# Fitting a nanobody to an AlpA family regulator

How does a binder grip a surface that mixes backbone, hydrocarbon and charge? This site, on an AlpA family transcriptional regulator from an unclassified Bradyrhizobium, offered a helix ending in a proline-containing turn, with aromatic residues and glutamates nearby. Exposed backbone needs well-aimed hydrogen bonds, rings need close packing, and charges need water or a partner.

Target sequence: MTKLSACQFYTSAEVYAKTPFSEVSQWRLEQAGRFPKRITITQRKIVWRKSEIDAWEADPEGWRAPSAEAAA

Starting nanobody: EVQLQASGGGLVQAGGSLRLSCAASGSTSNILDMAWYRQSPGKERELVAKSRDGITFYADSVKGRFTISNDAAKNTVDLQMNSLKPEDTAVYYCNAWYRTNPSSPYAVSRVWGQGTQVTVSS

The predicted pose of the binder on its target:
Amino acid sequence: MTKLSACQFYTSAEVYAKTPFSEVSQWRLEQAGRFPKRITITQRKIVWRKSEIDAWEADPEGWRAPSAEAAA
Amino acid sequence: EVQLQASGGGLVQAGGSLRLSCAASGSTSNILDMAWYRQSPGKERELVAKSRDGITFYADSVKGRFTISNDAAKNTVDLQMNSLKPEDTAVYYCNAWYRTNPSSPYAVSRVWGQGTQVTVSS
């Protein structure tokens, strides 16, 4: 585990503050691959990767979720 | 298109107060939210406060000292800064998200106002 792991995530409140979306609209964009997907650590702790959120902020219309093919 | 005009910066002694104001013009019906950010030399721009639909967000470093208020009818957002500290010295930027295409839920963009300098002397 890298020494940056705790510093590499935004909380739910931080993400909501950074975006113009309602919670429902954001969830729909996540499912459509147009907004970074949340990471559920526990049922009550949800985070997003900072690198993905920052990339989305830089290009909201162009951002796309990584495809499964990239893993191969 | 949306344009932002920020005002109210200046020099103040520690413990003092300033009020920043930001007014939007242009296609203001497309505005989704408005916020204040700040940037110190050599650091990344950081969110200070945001208001959308009556819900507010504050950076931990300013909670209890700064108050954001917005008037959606006038498309303005103000930042009341009390109990200022030298650490609050920065260029302050107002920001708005707006919808670029009403047919597309992901078609959003940001616009920045010009910075206004706040300097807090000890």
């Amino acid at each position: 585990m890298t020494k940056l792991s705790a510093c590499q995530f935004y909380t739910s409140a931080e993400v909501y503050a950074k975006t113009p979306f309602s919670e429902v609209s954001q969830w729909r964009l996540e499912q459509a691959g147009r907004f970074p997907k949340r990471i559920t650590i526990t049922q009550r702790k949800i985070v997003w990767r900072k690198s993905e959120i920052d990339a989305w902020e830089a290009d909201p219309e162009g951002w796309r979720a990584p495809s499964a093919e990239a893993a191969a | 298109e949306v344009q932002l005009q920020a005002s109210g910066g200046g020099l103040v002694q520690a413990g003092g107060s300033l009020r920043l104001s930001c007014a939007a013009s242009g296609s203001t019906s497309n505005i989704l939210d408005m916020a204040w950010y700040r940037q110190s030399p050599g650091k990344e721009r950081e969110l200070v406060a945001k208001s959308r639909d009556g819900i507010t967000f504050y950076a931990d470093s300013v909670k209890g000292r700064f108050t954001i208020s917005n008037d959606a009818a006038k498309n303005t957002v103000d930042l009341q800064m009390n109990s200022l500290k030298p650490e609050d010295t920065a260029v302050y930027y107002c920001n708005a998200w707006y919808r670029t295409n009403p047919s597309s839920p992901y078609a959003v963009s940001r616009v920045w106002g010009q910075g206004t300098q706040v300097t807090v002397s000890s």

Every structure and every verdict on binding here came from prediction, not measurement. Numbering runs sequentially along each chain, without an antibody scheme, and residues belong to the nanobody unless marked as the target's. Each trial was compared with the baseline, the best design up to that point.

## The turn around target P20

Trial 1 combined D33→V in CDR1 with K50→Y and R52→N in CDR2. D33 had grazed target T19 and P20, while K50 hydrogen-bonded to the backbone of target A17 and T19, and R52 to that of target T19 and F21. The variant was predicted to bind far worse. No reliable pose emerged, perhaps because neither replacement could reproduce those long, charged hydrogen-bond donors.

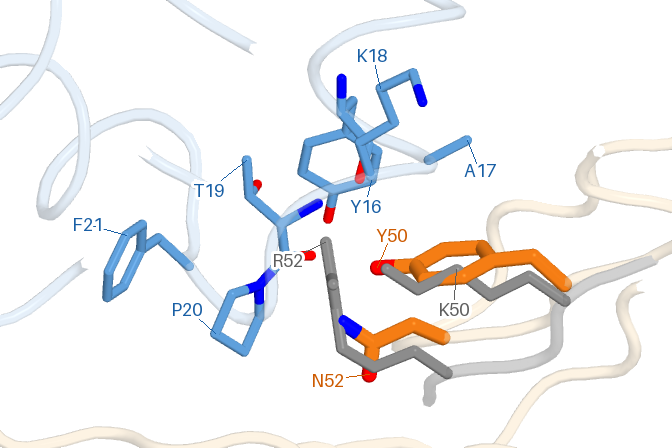
K50→Y and R52→N overlaid on the baseline pose by target Y16 to F21, with old side chains gray, new ones orange and target residues blue. These views use one predicted model apiece and draw its polar contacts as dashes; a bond that most other predictions lack is treated as absent in the text.

Trial 2 made P105→V, V108→I and R110→K in CDR3. P105 had rested on target L29, V108 on target P20 and F21, and R110 had formed a salt bridge with target E57. The set was predicted to be neutral, so the baseline stayed. V105 lost contact, but I108 also reached target W56 and P60, and K110 kept the bridge. Gains and losses may have cancelled.

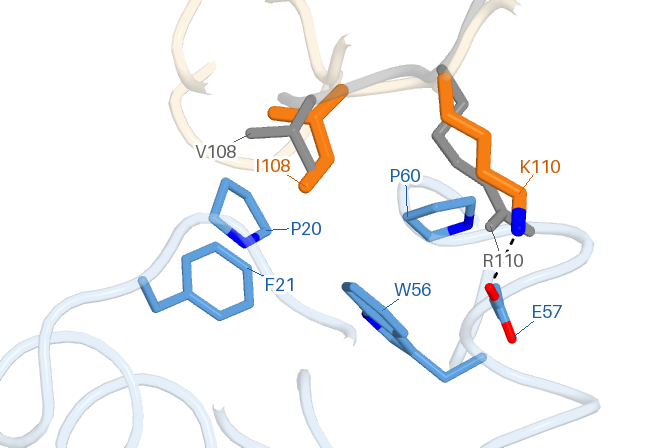
V108→I and R110→K with target P20, F21, W56, E57 and P60.

In trial 3 came I55→G, S104→P and V108→F. I55 had brushed target Y16, S104 had no regular partner, and V108 lay against target P20 and F21. This design came out far behind in the prediction. Its placement was uncertain. Phenylalanine may have been too bulky, though the glycine and proline could also have disturbed their loops.

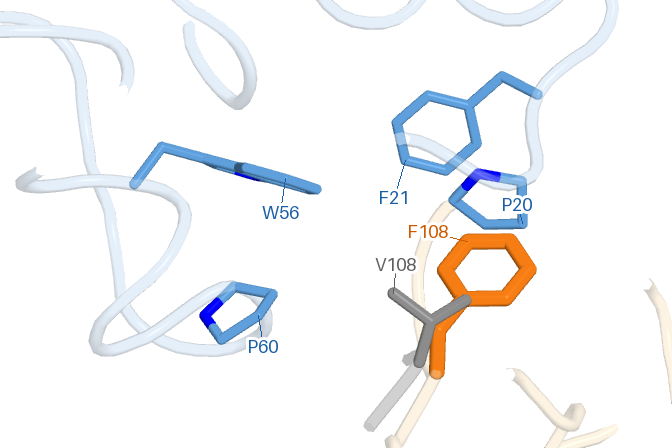
V108→F with target P20, F21, W56 and P60.

Trial 4 introduced D33→T, R52→M and A107→Y. D33 had skimmed the target's turn, R52 had bonded to its backbone, and A107 had sat against target E61. The modelled interface deteriorated. T33 and M52 both touched target P20, but methionine could not replace arginine's hydrogen bonds, a plausible cost. Y107 only grazed target R34 and E61.

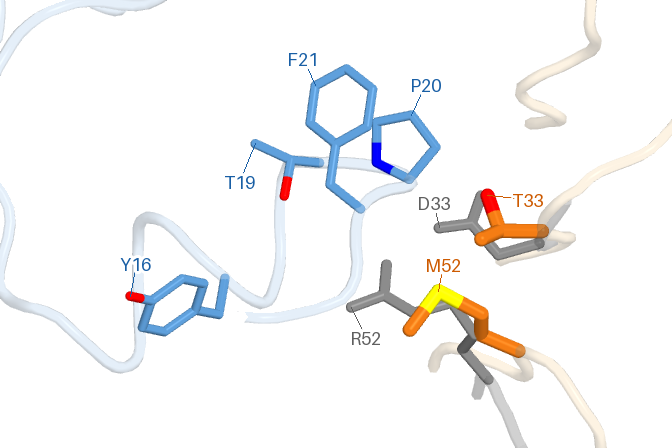
R52→M and D33→T with target Y16, T19, P20 and F21.

Trial 5 tested L32→Q, S104→P and A107→G. L32 had covered target P20 and A107 had met target E61, while S104 was free of the target. The variant ranked worse. Q32 and G107 hardly reached their partners, and W97 lost its hydrogen bond to the backbone of target K18. Removing nonpolar surface probably loosened the fit.

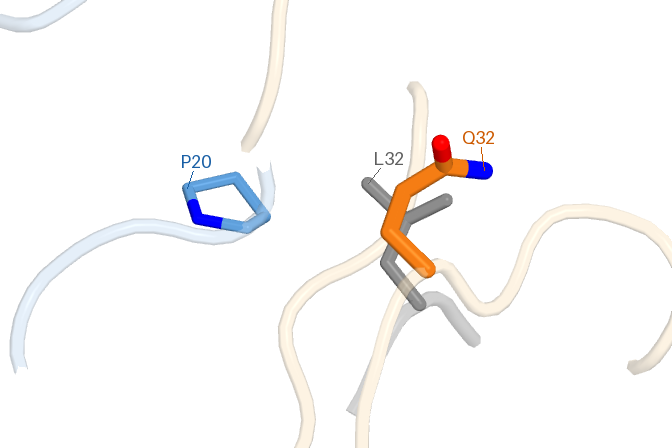
L32→Q beside target P20.

## CDR3 and the target's charged residues

Trial 6 brought S103→Y, Y106→W and S109→R. Neither serine had held the target, and Y106 had leaned on target R34. The modelled interface improved, and all three edits entered the baseline. W106 spanned target L29 and R34, R109 formed a salt bridge with target E61, and Y103 stayed out of contact. The broader ring and the new charge pair could each have helped.

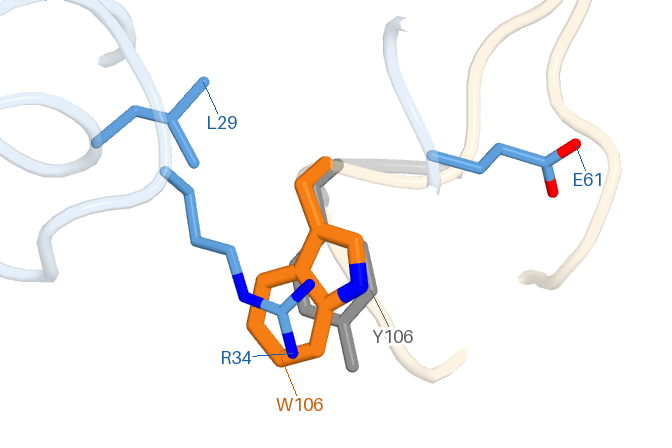
Y106→W with target L29, R34 and E61.

Trial 7 applied D33→G, A107→P and R110→Q. D33 had been marginal at the turn and A107 had touched target E61. R110 now bonded to the backbone of target K18 as well as pairing with target E57. The edits were predicted to be strongly deleterious. The model found no dependable pose. Glutamine removed the positive charge, and proline may have bent CDR3 out of shape.

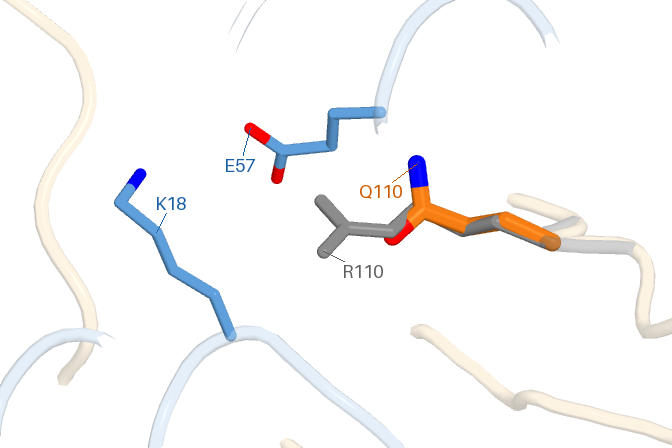
R110→Q overlaid on the baseline pose, with target K18 and E57.

For trial 8, the edits were W97→L, A107→H and V108→M. W97 had bonded to the backbone of target K18 and lain against target P20, W56 and P60. A107 had met target E61, and V108 target P20, F21 and P60. The design ranked far worse and could not be placed with confidence. Leucine lacks both tryptophan's broad face and its ring NH, a likely contributor.

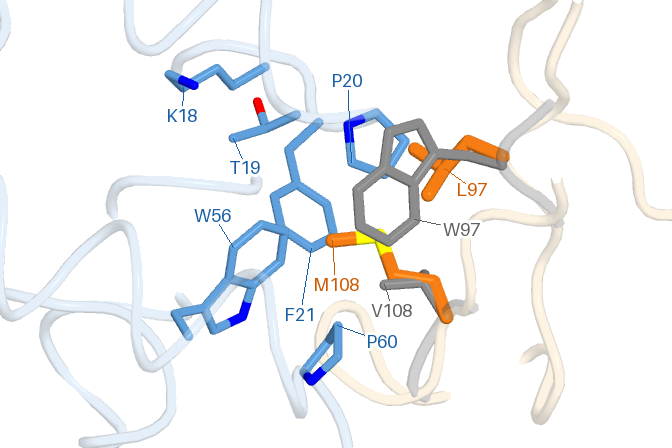
W97→L and V108→M overlaid on the baseline pose, with target K18, P20, F21, W56 and P60.

Trial 9 joined W106→Y, A107→G and R110→N. The old residues had engaged target L29 and R34, target E61, and target K18 and E57, respectively. The modelled interface deteriorated sharply. Y106 kept the same partners, but G107 and N110 scarcely reached theirs, and the salt bridges from positions 109 and 110 vanished. Losing hold of the glutamates seemed the likelier cause.

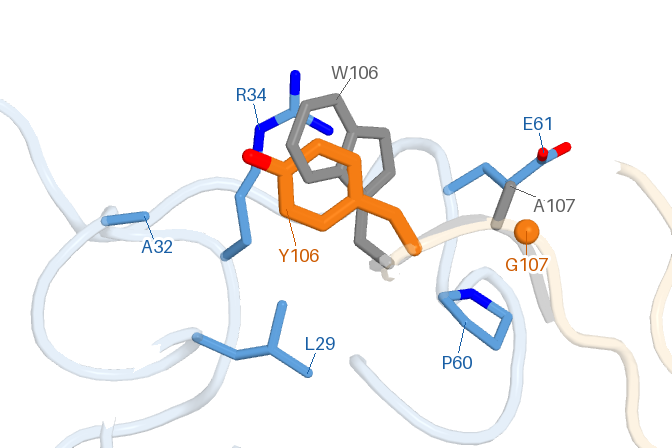
W106→Y and A107→G with target L29, R34, P60 and E61.

Trial 10 made D33→T, S104→I and R110→K. D33 had brushed target T19 and P20, S104 had no lasting contact, and R110 had held target K18 and E57. The variant came out ahead in the prediction and became the baseline. T33 settled onto target P20, K110 retained the salt bridge, and I104 found no partner. R52 shifted toward target S22, giving up backbone hydrogen bonds. Better packing at position 33 may have helped, although the same edit had not rescued trial 4.

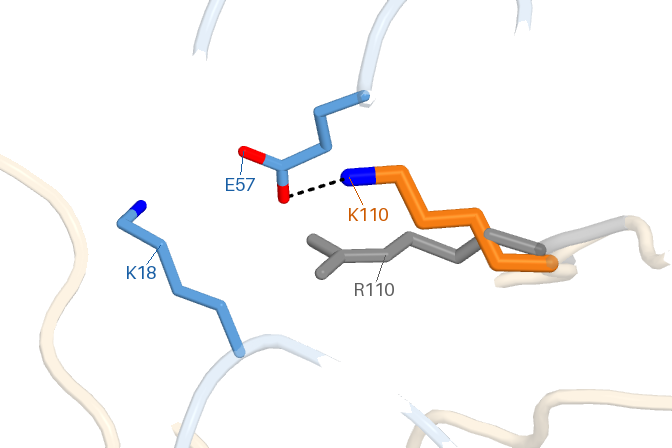
R110→K with target K18 and E57.

## The flanks of the site

Trial 11 comprised R52→Y, F57→G and W106→I. R52 had lain on target F21 and S22, F57 no longer had a steady partner, and W106 had covered target L29, R34 and E61. Predicted binding was far worse. Yet Y52 bonded to the backbone of target S22, and I106 added target F21, W56 and P60. T100 and R109 lost their polar links to target E61, which may have mattered, but the contacts did not fully explain the drop.

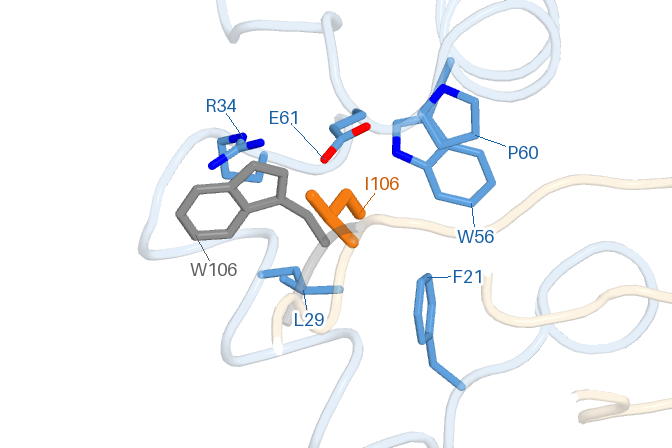
W106→I with target F21, L29, R34, W56, P60 and E61.

Trial 12 tried T33→S, F57→E and W106→Y. T33 had rested on target P20, F57 had been disengaged, and W106 had touched target L29, R34 and E61. The ranking was essentially unchanged, and the baseline was kept. S33 only skimmed target P20, and the nanobody's E57 grazed target A17. Y106 left target L29 but hydrogen-bonded to target R34, suggesting that either aromatic residue could serve.

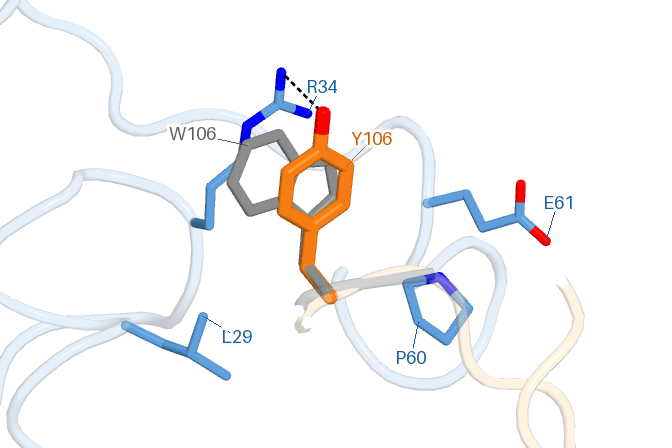
W106→Y with target L29, R34, P60 and E61.

In trial 13, T100→I, A107→P and K110→N were made together. T100 had hydrogen-bonded to target E61, A107 had packed against it, and K110 had paired with target E57. The result fell far behind in the prediction, with no trustworthy pose. Removing a hydroxyl and a positive charge probably left the acidic patch poorly matched, and proline may have added strain.

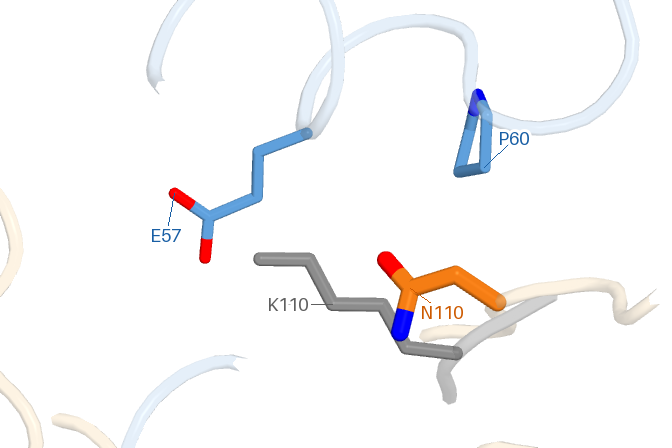
K110→N with target E57 and P60.

## Contacts around target A17 and P20

Trial 14 carried L32→I, K50→I and K110→R. L32 had touched target P20, K50 had bonded to the backbone of target Y16, A17 and T19, and K110 had bridged to target E57. The set was predicted to be deleterious. I32 and R110 preserved their predecessors' contacts, whereas I50 barely reached target A17. The likely loss was lysine's ammonium group, well suited to the carbonyls exposed at a helix end.

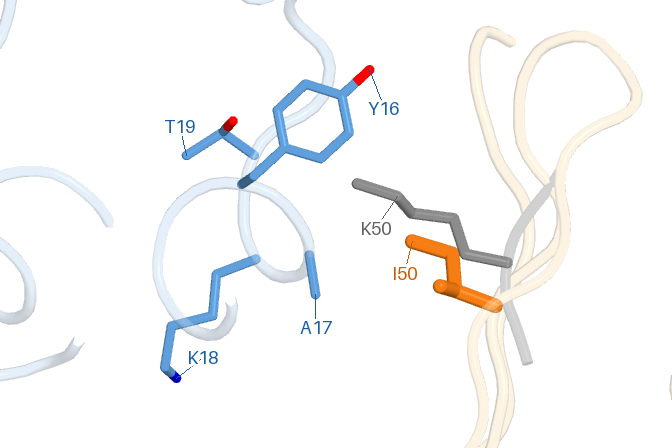
K50→I with target Y16, A17, K18 and T19.

Trial 15 involved L32→M, W97→L and A107→T. L32 had met target P20, W97 target K18, P20, W56 and P60, and A107 target E61. The variant was predicted to bind much worse. No convincing pose was found. It shared W97→L with trial 8, strengthening the suspicion that the tryptophan mattered, without isolating it.

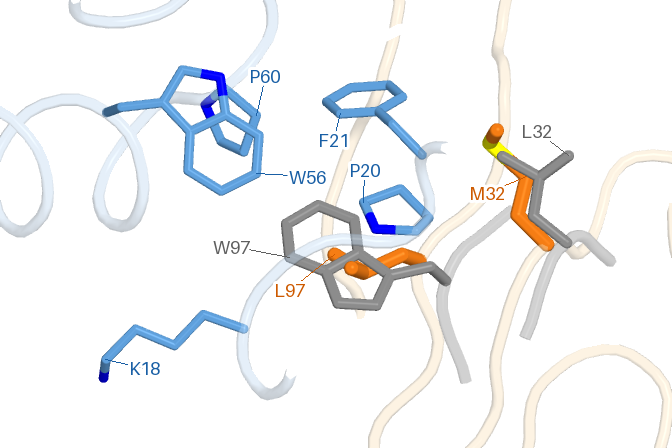
W97→L and L32→M with target K18, P20, F21, W56 and P60.

Trial 16 combined K50→F, W97→V and K110→Q. K50 and W97 had donated hydrogen bonds to the target's backbone, and K110 had paired with target E57. The design ranked far worse and lacked a credible pose. Backbone bonding, ring packing and charge pairing were all removed at once, so any could have been responsible.

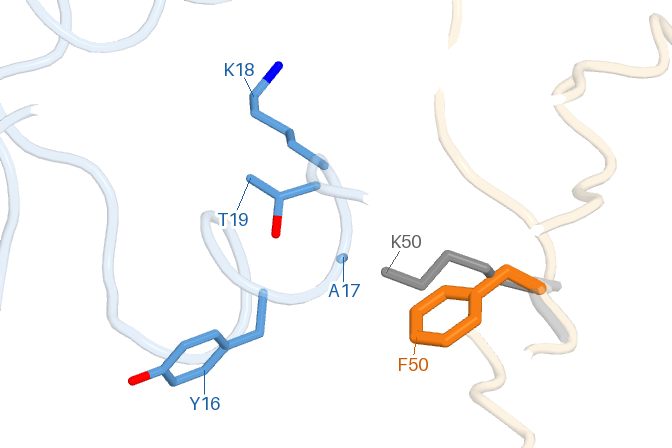
K50→F overlaid on the baseline pose, with target Y16, A17, K18 and T19.

Trial 17 made M34→T, D53→G and F57→T, at positions with no steady hold on the target. The edits were predicted to be beneficial and joined the baseline. None of the new residues made a lasting contact either. W97 gained packing against target E57, while L47 left target A17. The contacts offered little explanation, and the effect may have been indirect, through loop shape.

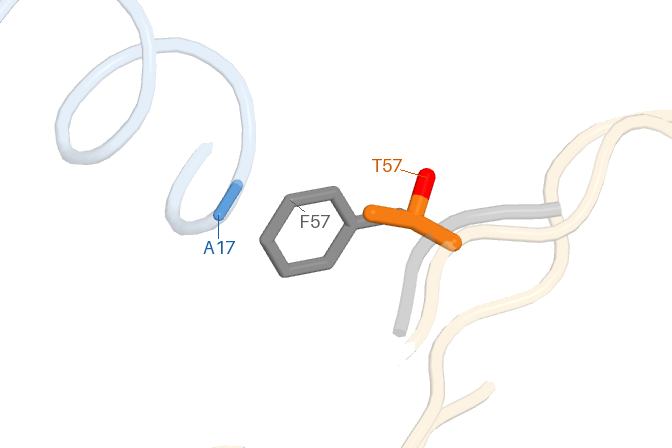
F57→T with target A17.

Trial 18 introduced L32→V, T100→I and K110→S. L32 had lain on target P20, T100 by then only grazed target E61, and K110 had bridged to target E57. The variant came out far behind in the prediction. V32 and I100 kept similar contacts, but S110 lost the target altogether, making the missing salt bridge the leading suspect.

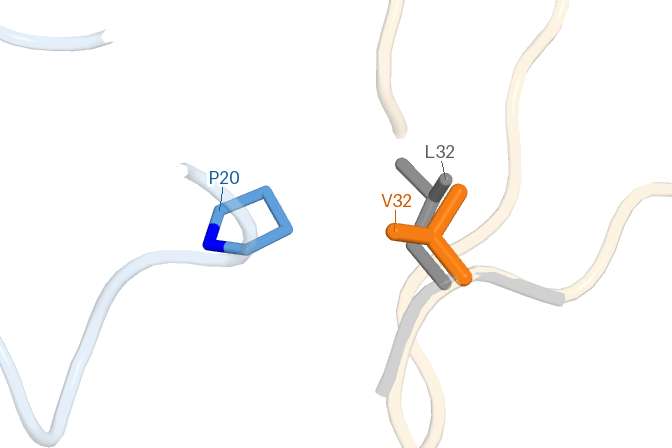
L32→V beside target P20.

Trial 19 tested T33→K, K50→R and R52→V. T33 had touched target P20, K50 had bonded to the backbone of target Y16, A17 and T19, and R52 had rested on target F21 and S22. The modelled interface deteriorated. K33 took over the bonds to target A17 and T19, R50 merely packed against target A17, and V52 lost contact. Relocating the lysine apparently did not make up for those losses.

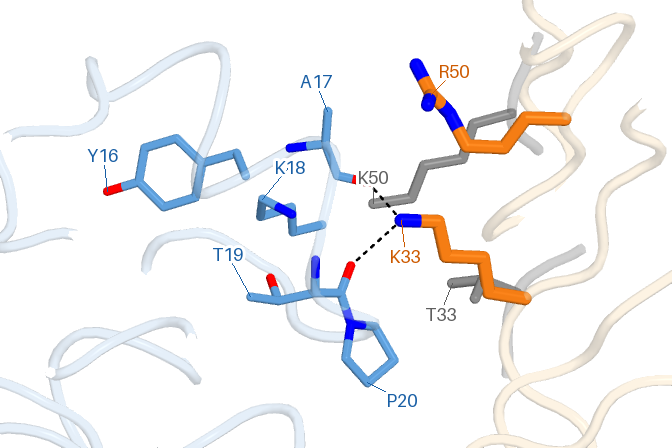
T33→K and K50→R with target Y16 to P20.

## What the predictions favor at this site

The best design was that of trial 17, carrying the edits of trials 6, 10 and 17. It was predicted to bind far better than the start, with a confidently modelled interface.

Final nanobody: EVQLQASGGGLVQAGGSLRLSCAASGSTSNILTTAWYRQSPGKERELVAKSRGGITTYADSVKGRFTISNDAAKNTVDLQMNSLKPEDTAVYYCNAWYRTNPYIPWAVRKVWGQGTQVTVSS

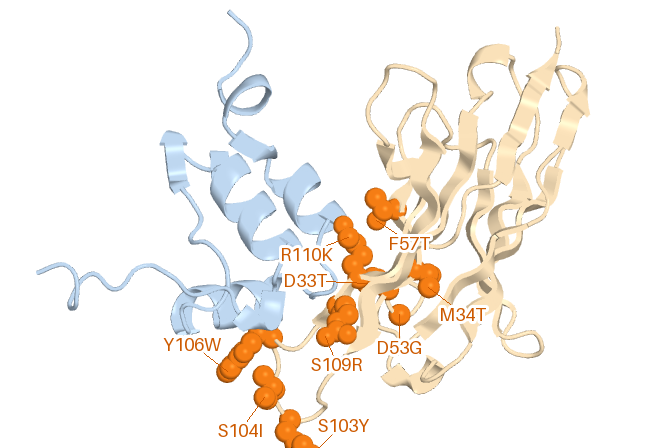
The final complex, target pale blue and nanobody pale orange, with side chains that differ from the start as orange spheres.

Because edits came in groups, each position's preference remains an inference. The predictions favored lysine at position 50 for the backbone of target Y16, A17 and T19, and tryptophan at 97 to bond to the backbone of target K18 while covering target P20, W56 and P60. Position 110 wanted a positive charge, lysine or arginine, facing target E57.

Around these anchors, they favored L32 and T33 against target P20, valine or isoleucine at 108 against target P20 and F21, and arginine at 52 beside target F21 and S22. Position 106 suited tryptophan or tyrosine over target R34, and 107 suited alanine against target E61. R109 arrived with an improvement, but its salt bridge was not a steady feature of the final model.

The predictions argued against neutralizing position 110, shrinking W97, replacing K50, R52 or A107, and putting a bulky ring at 108. Extra packing elsewhere did not reliably compensate when the polar links to the target's backbone and glutamates were lost.